Binding a mixed charged and aromatic site on holo-[acyl-carrier-protein] synthase

A surface that sets phenylalanine rings beside arginine and lysine poses a double problem: a partner must cover the nonpolar groups without leaving the charges deprived of water or hydrogen bonds. Holo-[acyl-carrier-protein] synthase from Synergistota presented such a site to a helical minibinder of 67 residues. All structures, and whether each change helped or hurt binding, came from computation and were never checked by experiment.

Target sequence: MIIGVGVDMCSIARMRGKIGVPGFLERVFVEEELEYAMGRHDPAQSLAASFAAREAVAKAFGIGLARMGFKGAWVRRTSSGPVVCLDDKMVKYGEGIGLRSVHLSITHEGGMALAFVVLEGDG

Starting binder: MSKRDRQLAEILEKVLAKKSKQGQIEILDAVKDKNGELNMDEVDAVLQAQALVDDDTFDWLEEMAAQ

Computed backbone of the complex, before any changes:
Amino acid sequence: MIIGVGVDMCSIARMRGKIGVPGFLERVFVEEELEYAMGRHDPAQSLAASFAAREAVAKAFGIGLARMGFKGAWVRRTSSGPVVCLDDKMVKYGEGIGLRSVHLSITHEGGMALAFVVLEGDG
Amino acid sequence: MSKRDRQLAEILEKVLAKKSKQGQIEILDAVKDKNGELNMDEVDAVLQAQALVDDDTFDWLEEMAAQ
Repeated sequence: MIIGVGVDMCSIARMRGKIGVPGFLERVFVEEELEYAMGRHDPAQSLAASFAAREAVAKAFGIGLARMGFKGAWVRRTSSGPVVCLDDKMVKYGEGIGLRSVHLSITHEGGMALAFVVLEGDG
Repeated sequence: MSKRDRQLAEILEKVLAKKSKQGQIEILDAVKDKNGELNMDEVDAVLQAQALVDDDTFDWLEEMAAQ
């Protein structure tokens, strides 16, 4: 069953402006996200999507991003598309609410990255 | 505390004033160290992230950077 949903957007232009802020990327994103993004033509597009995904995950769990933490969830780019990864604390939290699967869809339009997250479980 | 740290703390106060009581608690817990003092690197990261989704925070940080 669906036990949570979340959607959010992030401005690609605003993310591009944050790339130069000392220490920001390292505090928000995990290394694999940075490695993927910096290999792309426009890193800001990938980073904006990863940030929107964080917001969408937090909303789907019904908690704030500050409570989840920036590195509580991240996006892994696979040959089959982007997927959500959770840290150990968020895995435990998900188990407590019956979580089985996290589904993620990402799109870009009009200078925005959009992420949609569905929590599927036995709730 | 540096001029930049004071400016960040002032912006944090403005951001918190816009949040619910629960939202204030969550943000403060995220930016305080084990001694209850503000970690200014965490404050900076939280404010820069807020600016991605909030126009007022974006404008306040742009104004700070221009000084």

Each variant was made from the current lead, initially the starting binder, and compared with it. Residues belong to the binder unless marked as the target's.

1. I27E put a carboxylate in place of a helix 2 isoleucine that grazed target A66. The variant ranked far lower, and no reliable complex could be modelled. Charge may have been costly in a spot sheltered by the target or by the binder's own helices.

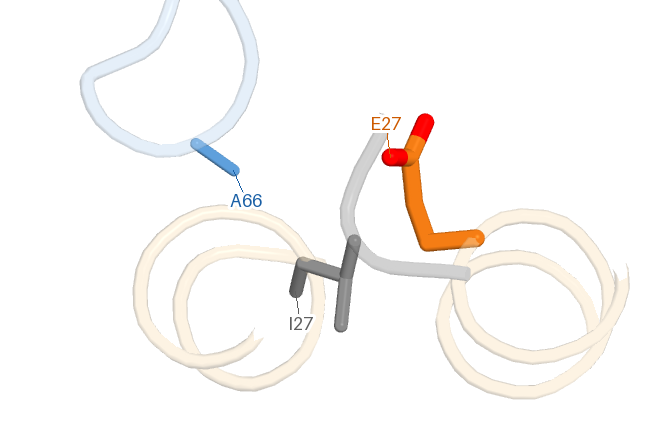
I27E overlaid on the lead's pose near target A66, with the old side chain gray, the new one orange and the target blue. Throughout, dashed lines are the polar contacts of just the one model drawn; the discussion ignores those that don't recur across predictions.

2. D54Q neutralized and lengthened a loop residue that lay just within reach of target R14. It was a much poorer predicted binder, with no dependable placement. The aspartate may have attracted the arginine or organized the start of helix 4.

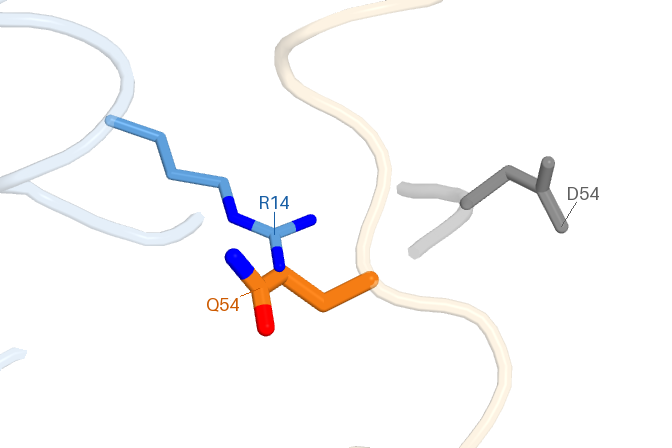
D54Q superposed on the lead's pose, beside target R14.

3. R6E/A45K reversed a helix 1 charge that had no lasting target contact and replaced a helix 3 alanine resting against target R27. The pair underperformed badly in silico, leaving the binding mode uncertain. Repulsion between lysine and the target arginine was plausible, but neither replacement was tested alone.

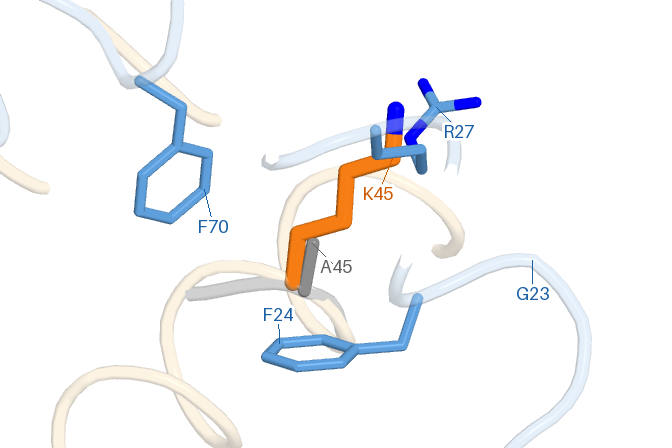
A45K overlaid on the lead's pose, with target F24, R27 and F70.

4. A51Y enlarged a helix 3 residue whose backbone hydrogen-bonded to target R14. This was predicted to diminish binding greatly, and no convincing complex emerged. The ring may have obstructed the close approach that the backbone bond required.

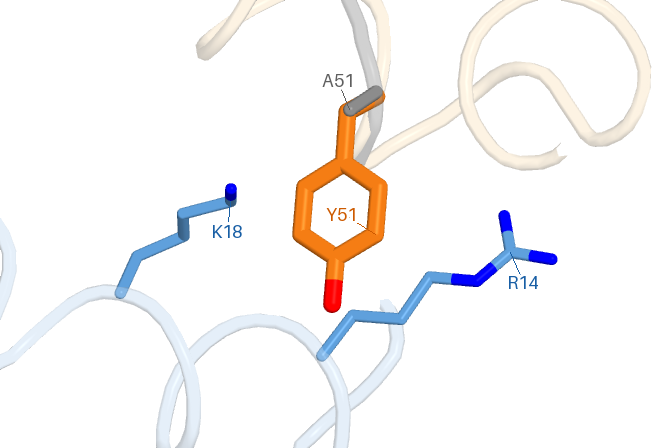
A51Y with target R14 and K18.

5. F58D exchanged a helix 4 ring, which lay against target R14, for a short acid. The ranking hardly moved, and F58 was retained. The aspartate formed salt bridges with target R14 and K18, suggesting that ion pairing roughly repaid the lost aromatic packing.

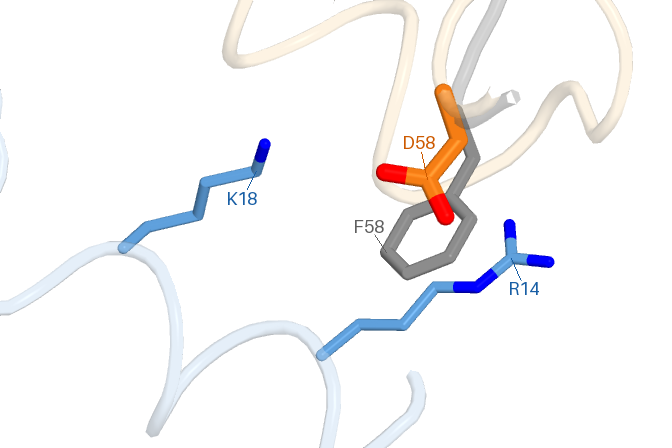
F58D with target R14 and K18.

6. D41Y/L52Y altered helix 3, where D41 leaned on target R27 and L52 nestled among target C10, R14, M15 and F51. The variant was far inferior by the score and could not be placed reliably. Crowding at the enclosed leucine site seemed the likelier cause, although the effects were not separated.

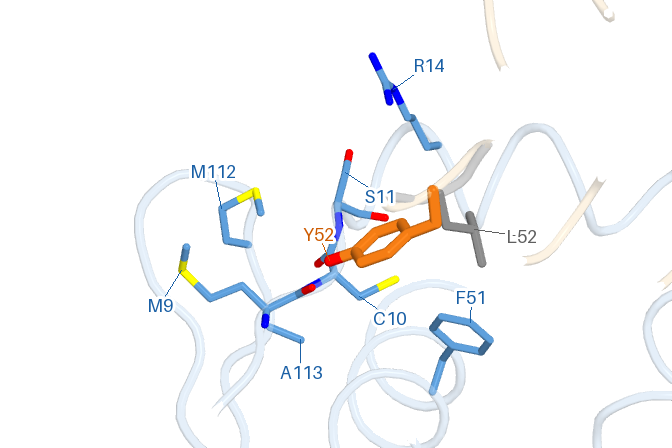
L52Y superposed on the lead's pose, among target C10, S11, R14 and F51.

7. D44H removed a helix 3 acid that brushed target P22. Predicted binding was essentially unchanged, so the current lead stood. Histidine grazed target V21, while L52 gained contact with target K18. Position 44 was probably too peripheral to matter much.

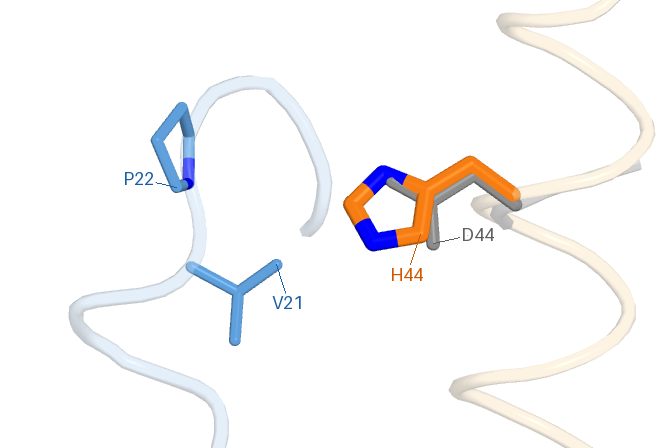
D44H near target V21 and P22.

8. D41Q substituted a neutral amide for the aspartate lying against target R27. It ranked about level and was not kept. Glutamine only skimmed the arginine, and A49 picked up target F24. A negative charge here appeared dispensable.

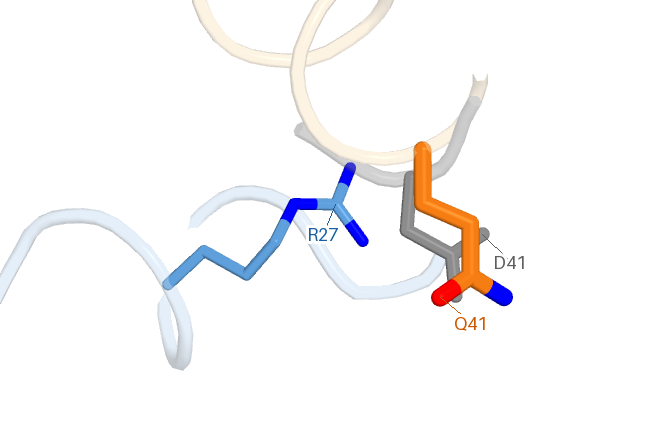
D41Q beside target R27.

9. Q48M replaced a helix 3 glutamine that hydrogen-bonded to target K18 and packed against that lysine and target V21 and F24. A far poorer predicted binder resulted, with no trustworthy pose. Methionine, similar in size but a weak hydrogen-bond acceptor, probably left the lysine without a polar partner.

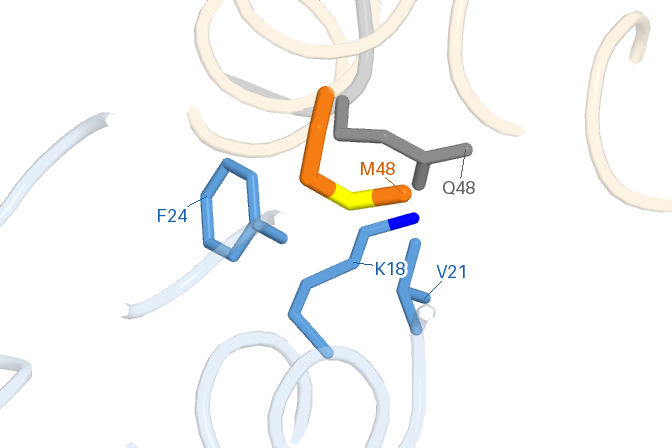
Q48M overlaid on the lead's pose, with target K18, V21 and F24.

10. L61K introduced a positive charge in helix 4, where leucine lightly touched target K18. The variant ranked much lower, and its docking was unresolved. Repulsion between lysines, or lost nonpolar packing within the binder, could have been responsible.

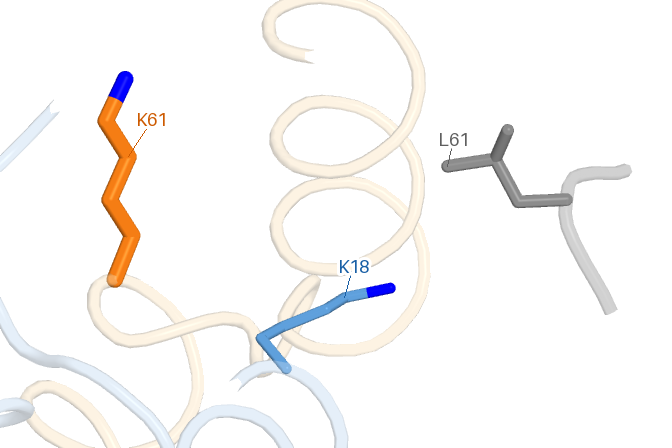
L61K superposed on the lead's pose, near target K18.

11. N39D/A49S changed a loop residue without persistent target contact and a helix 3 alanine seated against target F51 and F70. Together they were predicted to diminish binding sharply, and the complex became uncertain. A hydroxyl may have been expensive to bury among the rings, though N39D could also have contributed.

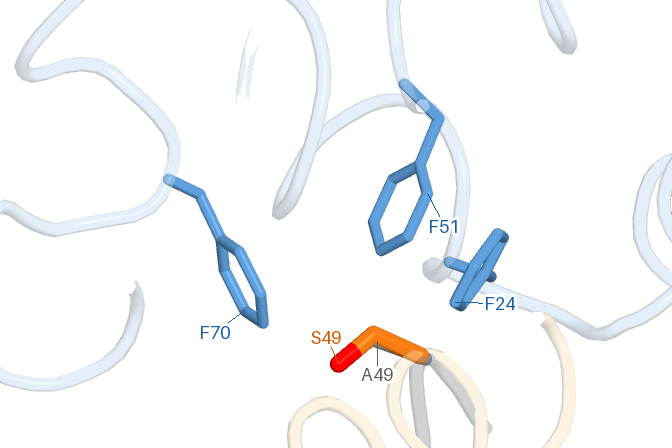
A49S among target F24, F51 and F70.

12. A45I gave a branched hydrocarbon side chain to the position where alanine met target R27. It outperformed the starting binder in silico and became the current lead. Isoleucine kept the arginine contact and also reached target F24 and F70. A49 and L52 both gained target F24, and L52 met target K18, while D41 no longer packed against target R27. The added bulk probably covered aromatic surface that a methyl group had left exposed, without the charge of the earlier lysine.

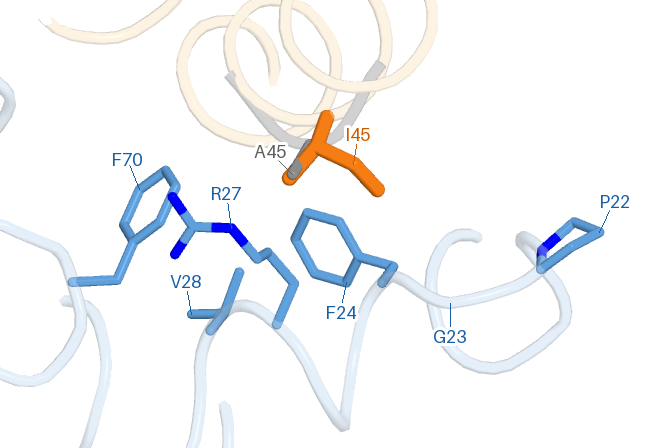
A45I with target F24, R27, V28 and F70.

13. A49L/A51W enlarged two alanines, the first facing target F24, F51 and F70, the second bonded through its backbone to target R14. By the score this variant was greatly inferior, and it lacked a credible pose. Either side chain might have held helix 3 away from the surface.

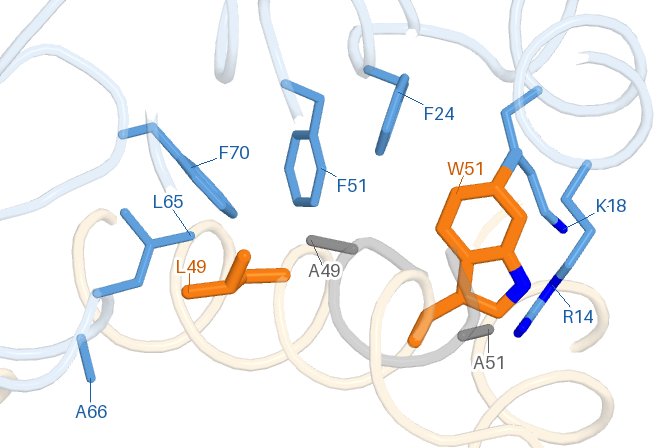
A49L/A51W with target R14, K18, F24, F51 and F70.

14. L61A shortened the leucine that grazed target K18. The variant underperformed severely in silico, with no well-defined complex. That marginal contact did not explain the result. Since both lysine and alanine fared badly, leucine may have braced helix 4 within the binder.

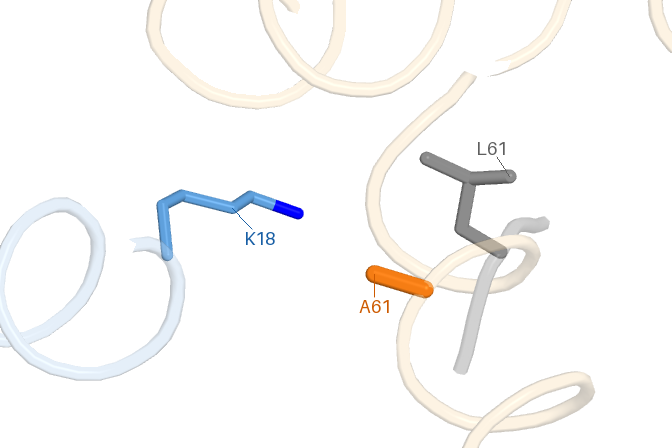
L61A near target K18.

15. A51D placed an acid at the alanine whose backbone bonded to target R14. It ranked far lower despite the nearby positive charges, and its placement was doubtful. Taken with A51Y, this suggested a need for alanine's small size or its strong preference for helices.

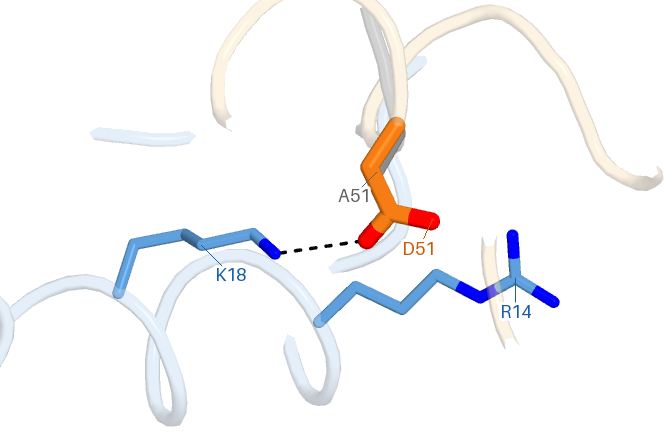
A51D with target R14 and K18.

16. E26D removed a methylene from a helix 2 glutamate that, in the current lead, lay against target R67 and hydrogen-bonded to the backbone of target G64. The variant was a better predicted binder and was carried forward. Aspartate kept the arginine contact but not the hydrogen bond, and V53 lost a contact with target E55. These losses did not account for the gain, though a shorter acid may have cost less entropy to immobilize.

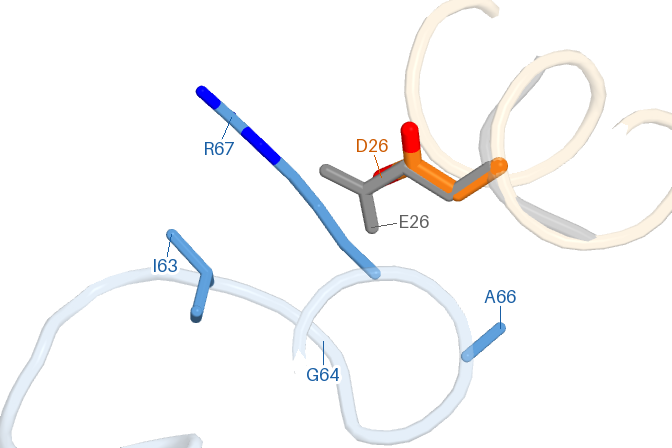
E26D with target I63, G64, A66 and R67.

17. V46F/Q48S enlarged a helix 3 valine resting on target F70 and shortened the glutamine that bonded to target K18 and touched target V21 and F24. The combination was predicted to boost binding and became the current lead. Serine preserved the hydrogen bond and the packing with target K18 and F24, whereas F46 only brushed target F70. L52 gave up packing with target C10 and K18 but gained a backbone-to-backbone hydrogen bond with target S11, and V53 settled against target C10 and E55. Helix 3 had perhaps reseated itself, an effect attributable to neither replacement alone.

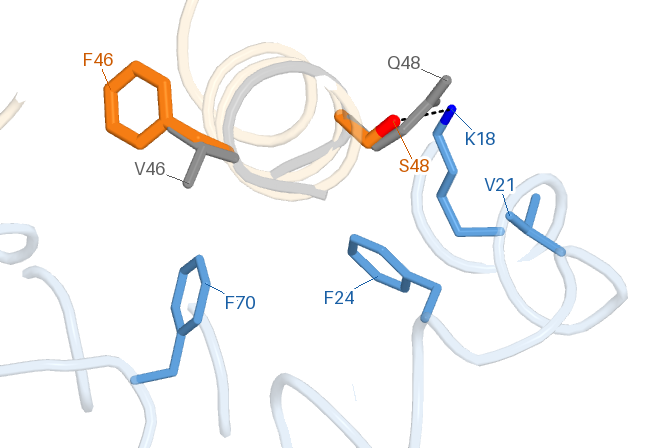
V46F/Q48S with target K18, V21, F24 and F70.

18. V53M lengthened a valine at the end of helix 3 that contacted target C10, F51 and E55. It ranked lower and was dropped. Methionine additionally reached target D8 and M9, but the hydrogen bonds from S48 to target K18 and from L52 to target S11 disappeared. Broader contact had apparently come at the expense of polar alignment.

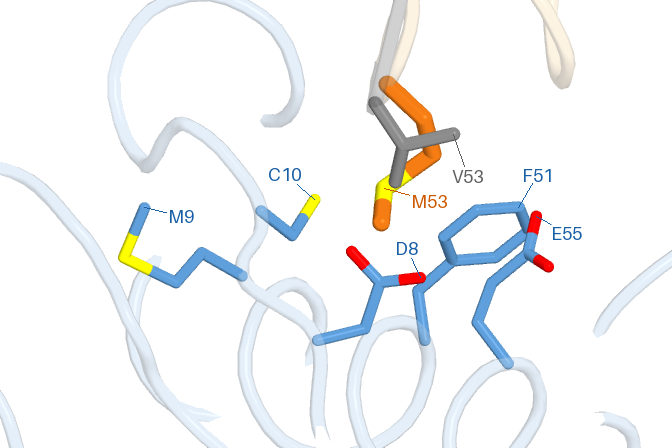
V53M among target D8, M9, C10, F51 and E55.

19. A49M extended the alanine enclosed by target F24, F51 and F70. This made a much poorer predicted binder. Methionine kept those neighbours and added target V28, yet both I45 and L52 lost target F24. The longer chain probably acted as a wedge, consistent with the earlier variant containing A49L.

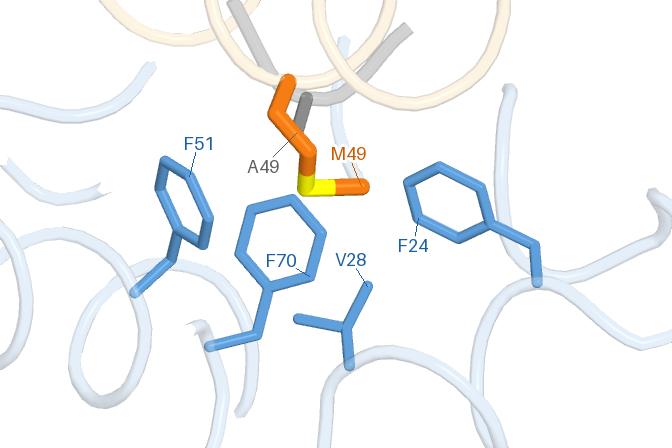
A49M among target F24, V28, F51 and F70.

The best design was variant 17, carrying E26D/A45I/V46F/Q48S. It ranked far higher than the starting binder, and its interface was predicted with confidence.

Final binder: MSKRDRQLAEILEKVLAKKSKQGQIDILDAVKDKNGELNMDEVDIFLSAQALVDDDTFDWLEEMAAQ

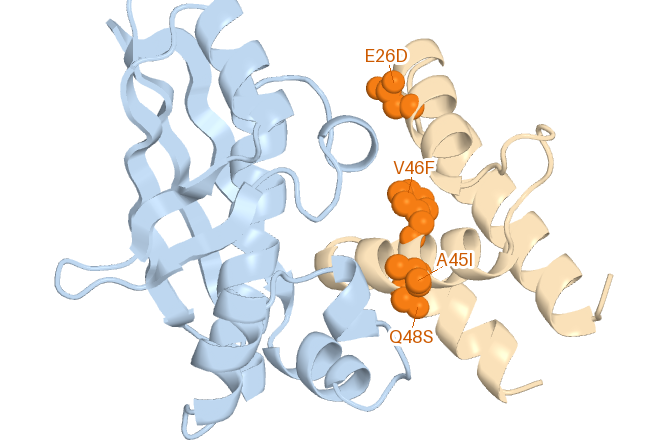
The final complex, with the target pale blue, the binder pale orange and the side chains of E26D/A45I/V46F/Q48S as orange spheres.

For this target, the predictions favored an interface carried by helix 3, with nonpolar side chains matched to the available space. Isoleucine at 45, alanine at 49 and leucine at 52 together covered target F24, F51 and F70, while compact valine at 53 met target C10. They also favored a hydrogen-bonding side chain at 48 for target K18 (serine, tested only alongside F46) and alanine at 51, whose backbone engaged target R14.

Around this core, the preferred model placed a short acid at 26 against target R67, I27 against target A66, and E42 and D55 in salt bridges with target R27 and R14, respectively. Positions 41, 44 and 58 tolerated the single replacements tried. The predictions argued against added bulk at 49, 51 or 53, probably tyrosine at 52 and lysine at 45, and loss of polarity at 48. They also favored keeping I27, D54 and L61, however slight their initial contact with the target.